Biochemist: A loop methionine, with its long, flexible, oily side chain, stands out at this site on a DUF3892 domain-containing protein from Nitrososphaeria.

The target sequence is: MTSEYIISCIKKNDQGKIEQVGIDGELFDVNTIAEKILSRENSYFINAMGIRLRVFAVRDPQSNDLYLSSTTNKKLPNSLNFLPRCK

The binder, a nanobody, starts as: EVQLVESGGRLVRTGGSLRLSCAASGRYFNIKAMGWFRQAPGKEREVVAAIYIKTGETWHADFVKGRFTISRDNAKNTVYLQMNSLKPEDTAVYYCAAVATGPDDDDQPYWGQGTQVTVSS

Structure prediction before any mutation:
Amino acid sequence: MTSEYIISCIKKNDQGKIEQVGIDGELFDVNTIAEKILSRENSYFINAMGIRLRVFAVRDPQSNDLYLSSTTNKKLPNSLNFLPRCK
Amino acid sequence: EVQLVESGGRLVRTGGSLRLSCAASGRYFNIKAMGWFRQAPGKEREVVAAIYIKTGETWHADFVKGRFTISRDNAKNTVYLQMNSLKPEDTAVYYCAAVATGPDDDDQPYWGQGTQVTVSS
């Protein structure tokens, strides 16, 4: 069975990319979260206006890095960028 | 995909009023909620107001309660933010946002480009 979690905040690196996310007061590396999504161990969501939105693990074709996004559509902005910064 | 087009942001004096508009367009999707966010320089983005399309229920942040009112045009996917008794603290870029079910049958967030509201002393 897949466990469900809410991402509530983000931490960005010096290049402005999301490097860590906050869940229940703990910080997790994006790669760890992405691997749990791809393995189907966990599902992750954000809240937008009271509606849960699924978080996807996406592979950047240029860098081959995994990143987290609120959408698989490259034309849409990634709403994780609008979460509060983790303290 | 949903396209959001904002309008109405401008410079106003303290105590003034302003109405923002946001029109949603696109095909084969179900909009569940629309709303307004704002972000002032150096501050975190915050939810200002939301409206749930199926029920018509509205929500307003405490910092704007009594001053701002979200509403919608029942005949189309357009929402408004009526902003009264504006204060310099309301100076921000205001973003329209929507949550809608897209072609892949998943709810997704959609964002406008933002419209600048500046409230002068």
């Amino acid at each position: 069975m897949t466990s469900e979690y809410i991402i509530s905040c983000i931490k960005k690196n010096d290049q402005g990319k999301i490097e860590q996310v906050g869940i229940d007061g703990e910080l997790f590396d994006v790669n760890t979260i992405a691997e749990k999504i791809l393995s189907r161990e966990n599902s992750y969501f954000i809240n937008a206006m009271g509606i849960r939105l699924r978080v996807f693990a996406v592979r950047d074709p240029q860098s081959n890095d995994l990143y987290l996004s609120s959408t698989t559509n490259k034309k849409l902005p990634n709403s994780l960028n609008f979460l509060p910064r983790c303290k | 995909e949903v396209q959001l087009v904002e309008s109405g942001g401008r410079l106003v004096r303290t105590g003034g009023s302003l109405r923002l508009s946001c029109a949603a367009s696109g095909r084969y999707f179900n909009i569940k909620a629309m709303g307004w966010f704002r972000q002032a320089p150096g501050k975190e983005r915050e939810v200002v107001a939301a409206i749930y399309i199926k029920t018509g229920e509205t929500w307003h942040a405490d910092f704007v309660k009594g001053r701002f009112t979200i509403s919608r045009d029942n005949a189309k996917n357009t929402v408004y933010l009526q902003m009264n008794s504006l204060k310099p603290e309301d100076t921000a870029v205001y973003y329209c946002a929507a949550v809608a079910t897209g072609p892949d049958d998943d709810d997704q967030p959609y964002w406008g480009q933002g419209t600048q509201v500046t409230v002068s002393s």

Structural biologist: That is target M49, numbering sequentially along each chain, with no antibody scheme. All structures and binding effects here are computed, not measured, and may be mistaken.

Biochemist: Could G35->Y + P109->D, in the binder's CDR1 and CDR3 loops, weaken the interaction?

Structural biologist: The starting binder has no reliable placement on the target, so the old contacts are unknown. Yes, the pair likely weakens it. This design cannot be placed either, leaving the cause open.

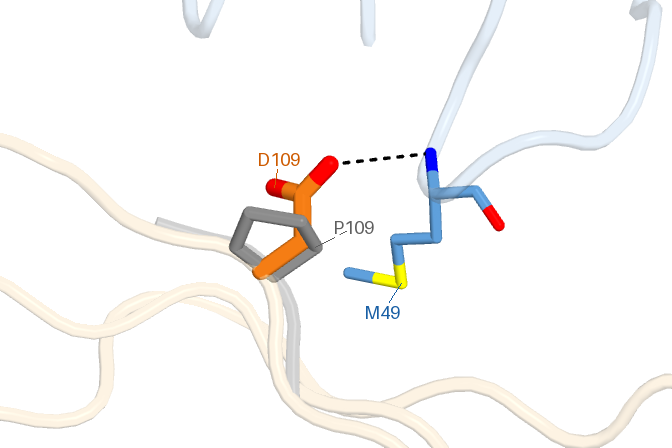
P109->D near target M49, with the old binder laid onto the new pose, the old side chain gray, the new one orange and the target blue. Only one of the repeated predictions is pictured each time, with dashes for its possible hydrogen bonds; the text goes by what most predictions agree on, which may be fewer bonds.

Biochemist: Does Y52->S + A97->F, in CDR2 and CDR3, hurt binding?

Structural biologist: Neither old residue has a known partner. Yes, it is predicted to hurt. One ring goes and another arrives, but the docking stays too uncertain to interpret.

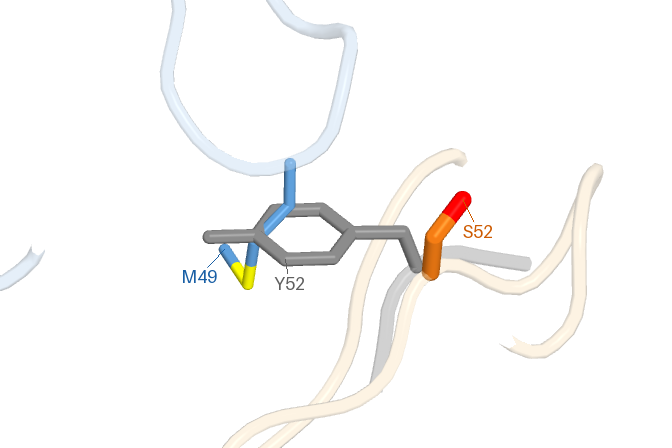
Y52->S near target M49, with the old binder overlaid on the new pose.

Biochemist: Suppose someone swaps in M34->L + V99->M, in CDR1 and CDR3. Is that an upgrade?

Structural biologist: Again the original contacts are unclear. No, a predicted downgrade. Both replacements stay hydrophobic while changing shape, and no dependable interface emerges to explain the loss.

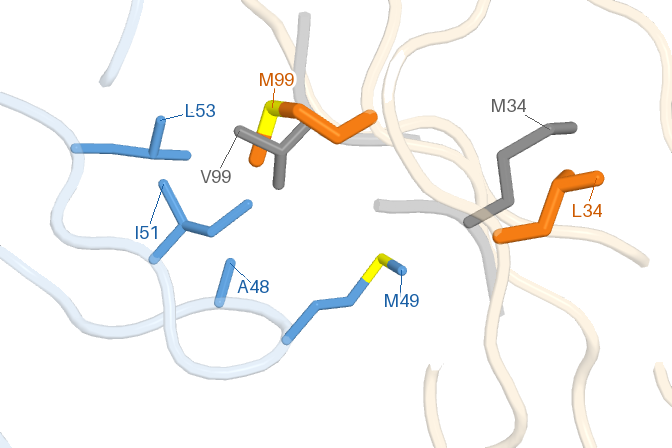
M34->L + V99->M with target A48, M49, I51 and L53.

Biochemist: Could V99->L + D104->E, both in CDR3, weaken the interaction?

Structural biologist: I cannot say what the valine and aspartate touch. Yes, it likely does. Each side chain grows by a carbon, but where they sit remains unsettled.

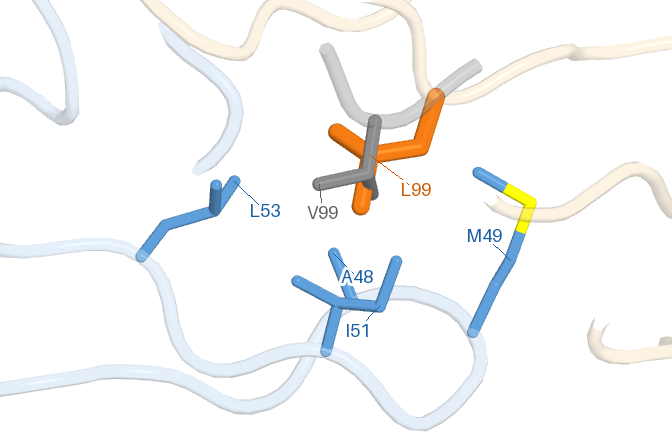
V99->L with target A48, M49, I51 and L53.

Biochemist: Does A33->L + Q108->Y, in CDR1 and CDR3, hurt binding?

Structural biologist: Their starting partners are also unknown. Yes, modelled binding suffers. Both add bulk, with no trustworthy geometry to suggest a cause. The starting binder remains the parent sequence.

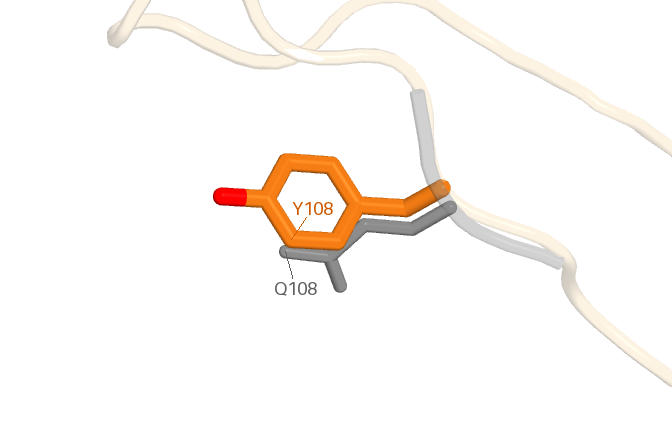
Q108->Y, with the old binder overlaid on the new pose and no target residue near enough to draw.

Biochemist: Suppose the replacement is P109->L alone. Would that be an upgrade?

Structural biologist: This CDR3 proline has no assignable contacts. Yes, a large predicted upgrade, and the design becomes the parent sequence. The binder now takes a definite position, with L109 against target A48 and L53. Leucine probably supplies a hydrophobic anchor on these strand residues, which the charged aspartate tried earlier could not.

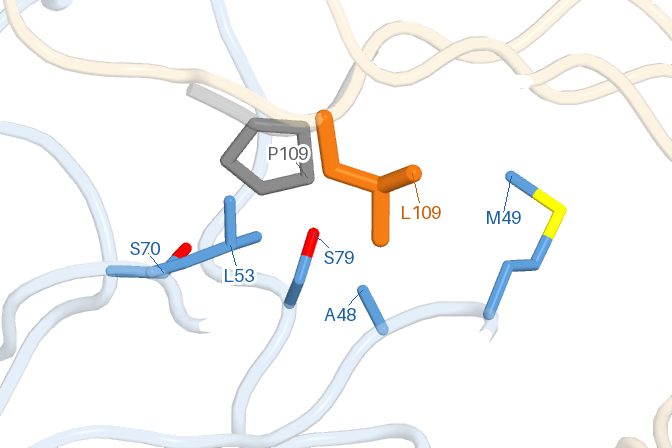
P109->L with target A48, M49, L53, S70 and S79.

Biochemist: Could Y52->F + D107->L weaken the interaction?

Structural biologist: Binder Y52 rests on target M49 and hydrogen-bonds to its backbone, while D107, in CDR3, grazes target I51, R52 and L53. Weakening is unlikely; predicted binding stays similar, and neither replacement is kept. F52 lacks the hydroxyl for that bond and lies against target I51, while L107 meets target L53. A loss and a gain may cancel.

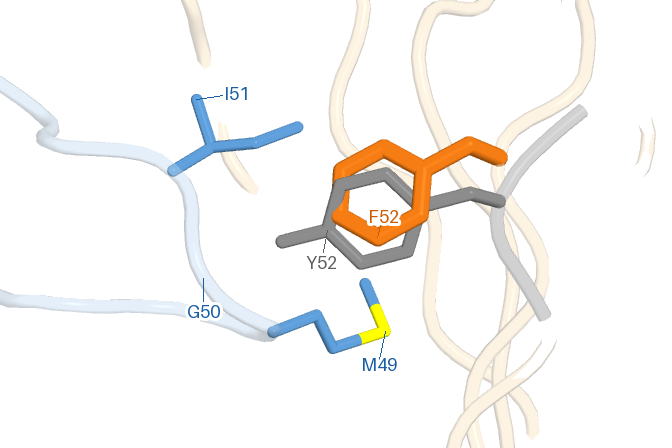
Y52->F with target M49, G50 and I51.

Biochemist: Does A33->G hurt binding?

Structural biologist: The alanine only brushes target M49 and I51. Yes, it is expected to hurt. Glycine brushes the same residues, so contacts do not explain it. Perhaps the extra backbone freedom loosens CDR1.

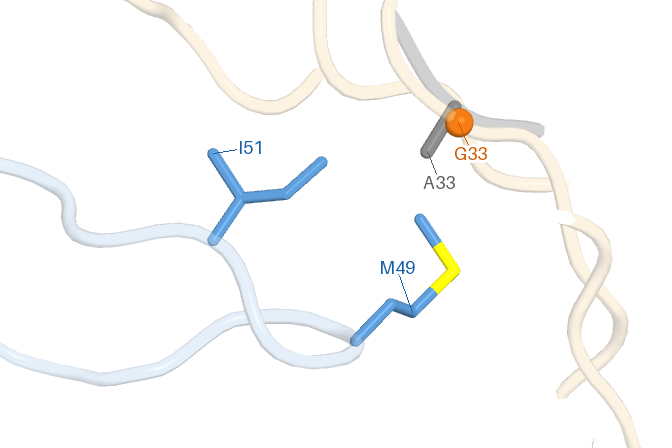
A33->G with target M49 and I51.

Biochemist: Suppose someone swaps in K32->T + V99->M. Is that an upgrade?

Structural biologist: Binder K32, in CDR1, skims target I51, and V99 sits firmly against it. No, a large predicted downgrade. The binder loses its defined placement. Methionine may be too long at 99, though losing the lysine could also matter.

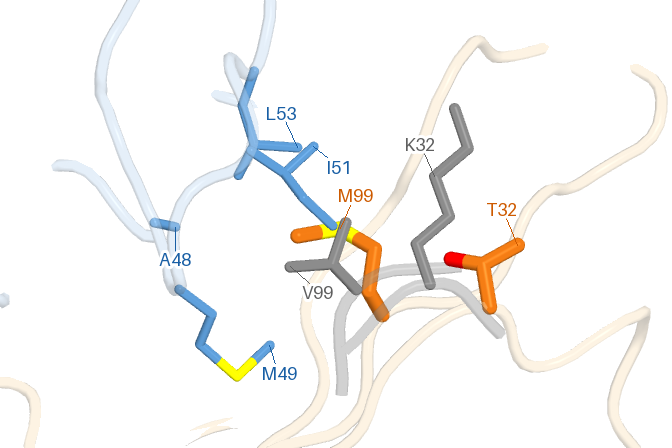
K32->T + V99->M with target A48, M49, I51 and L53.

Biochemist: Could Y110->P weaken the interaction?

Structural biologist: This CDR3 tyrosine leans on L76 in a target loop. Yes, it likely weakens it greatly. No convincing arrangement remains. Proline removes the ring and constrains the backbone beside binder L109, and either could be costly.

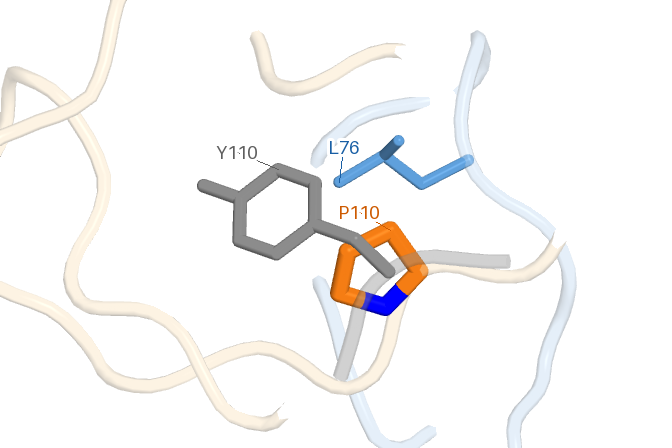
Y110->P with target L76.

Biochemist: Does A33->Y + L109->I hurt binding?

Structural biologist: Binder A33 lightly contacts target M49 and I51, and L109 nestles against target A48 and L53. Yes, predicted binding falls sharply, and the docking becomes uncertain. Tyrosine may crowd the interface, or isoleucine's branch near the backbone may fit poorly; this design cannot separate them.

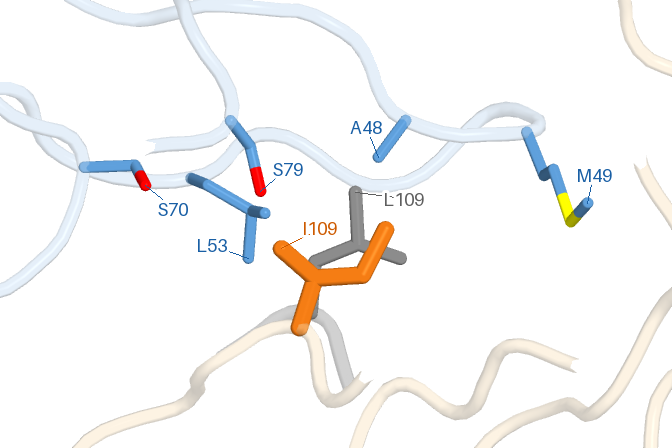
L109->I with target A48, M49, L53, S70 and S79.

Biochemist: Suppose the pair is G35->Y + V99->W. Would that be an upgrade?

Structural biologist: Binder G35 just reaches target M49, and V99 presses on target I51. No, a steep predicted downgrade, without a credible placement. The big rings plausibly need more room than exists, though neither can be blamed individually.

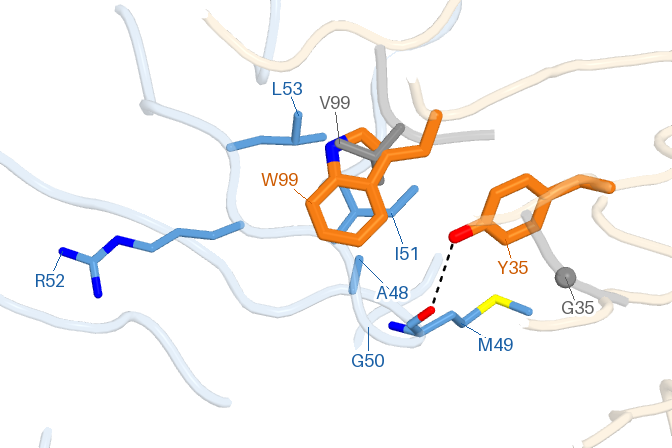
G35->Y + V99->W with target A48 through L53.

Biochemist: Could G35->V by itself weaken the interaction?

Structural biologist: The glycine has only that glancing contact with target M49. Yes, it likely weakens it severely, and the binder again has no settled position. Glycine may leave space for the methionine that even valine obstructs, which also fits both designs with tyrosine here.

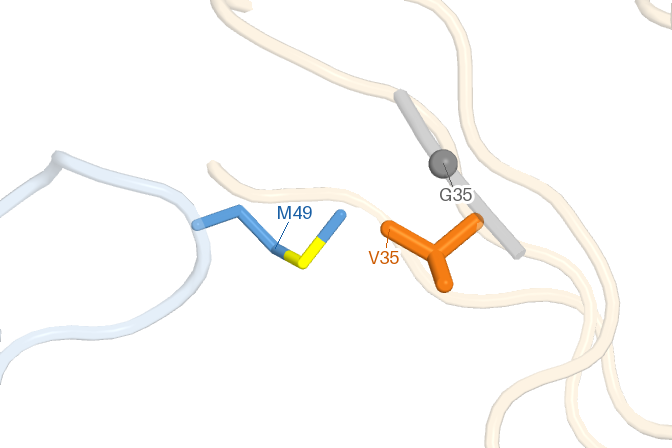
G35->V with target M49.

Biochemist: Does D106->E + D107->L, in CDR3, hurt binding?

Structural biologist: Binder D106 scarcely reaches target R54 and F56, and D107 grazes target I51, R52 and L53. No, it is predicted to help, and both replacements join L109 in the parent sequence. E106 forms a salt bridge with R54 and lies against F56, while L107 rests on L53. Glutamate's longer reach probably helps, and leucine suits a nonpolar neighbour, but neither appears alone.

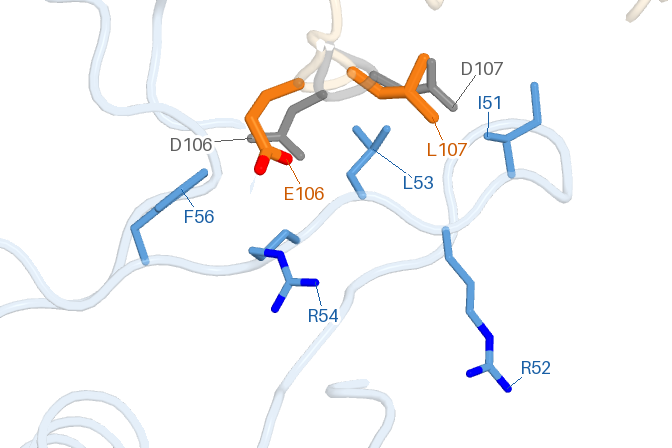
D106->E + D107->L with target I51, R52, L53, R54 and F56.

Biochemist: Suppose someone then swaps in E106->Y. Is that an upgrade?

Structural biologist: The glutamate pairs with target R54 and contacts F56. No, more of a wash in the predictions, so E106 stays. Tyrosine lies against both residues, and its ring may make up for the lost salt bridge.

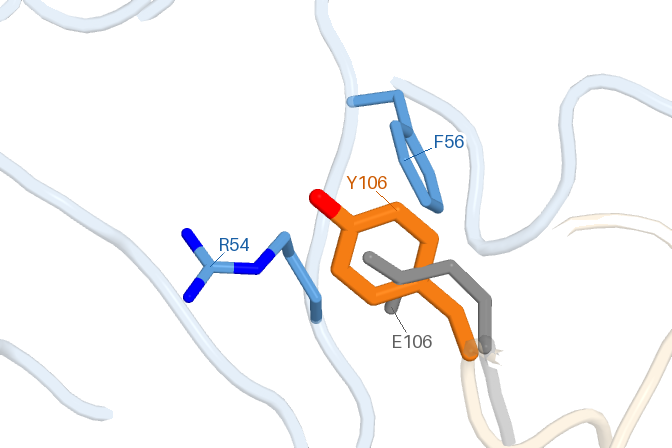
E106->Y with target R54 and F56.

Biochemist: Could Y28->T + V99->I weaken the interaction?

Structural biologist: Binder Y28, in CDR1, has no consistent target contact, while V99 sits on target I51. Unlikely; the pair is predicted to strengthen it, and both enter the parent sequence. T28 also lacks a steady partner, but I99 spreads across target A48, M49, I51 and L53, as binder L109 gives up A48. Isoleucine keeps valine's branching near the backbone, unlike methionine, leucine or tryptophan, and adds a carbon. That may fill the patch better, though T28 could contribute.

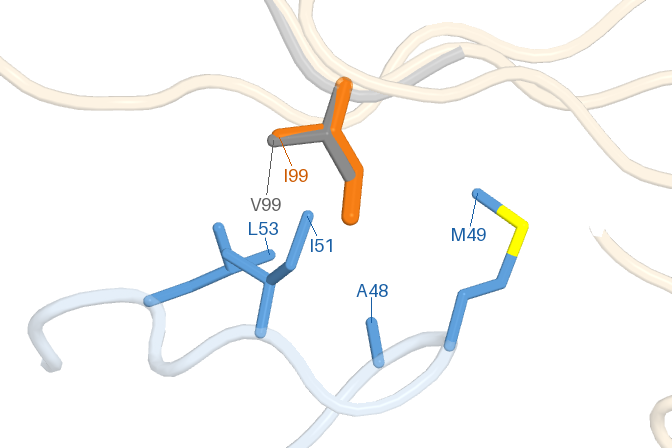
V99->I with target A48, M49, I51 and L53.

Biochemist: Which design comes out best overall?

Structural biologist: The one carrying Y28->T + V99->I + D106->E + D107->L + P109->L. It has a confidently modelled interface and far better predicted binding than the start.

Its sequence is: EVQLVESGGRLVRTGGSLRLSCAASGRTFNIKAMGWFRQAPGKEREVVAAIYIKTGETWHADFVKGRFTISRDNAKNTVYLQMNSLKPEDTAVYYCAAIATGPDDELQLYWGQGTQVTVSS

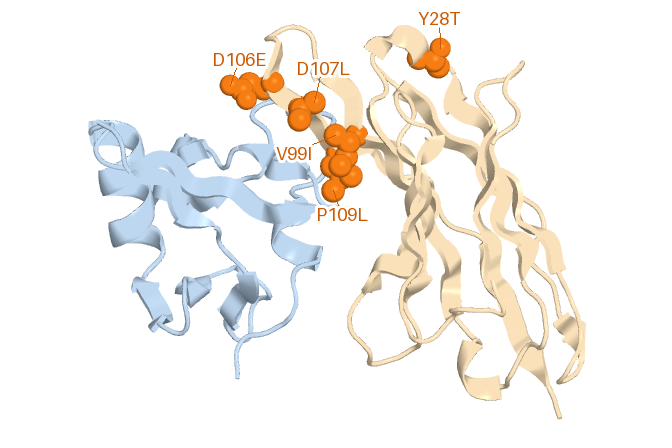
The whole final complex, with the target pale blue, the binder pale orange and side chains that differ from the start as orange spheres.

Biochemist: So what does this target want from a binder?

Structural biologist: The predictions favor hydrophobic cover for target A48, M49, I51 and L53. Leucine at binder 109 has the clearest support, joined by isoleucine at 99 and leucine at 107. Binder F37, A50 and Y52 surround target M49, with Y52 also bonding to its backbone. At binder 106, glutamate or tyrosine can reach target R54 and F56.

Further along, binder Q108 and Y110 cover target L76, and Q108 hydrogen-bonds to target T71. The framework takes part too, though no replacement probes it: W111 hydrogen-bonds to target S79, W111 and R45 lie against target F82, and E44 meets target P84 and R85, bonding to the latter's backbone.

The predictions favor keeping glycine at binder 35 and alanine at 33, however faint their contacts look. They argue against proline at 109 or 110 and, less firmly because those replacements come in pairs, against aspartate or isoleucine at 109, bulk at 33, and methionine, leucine or tryptophan at 99.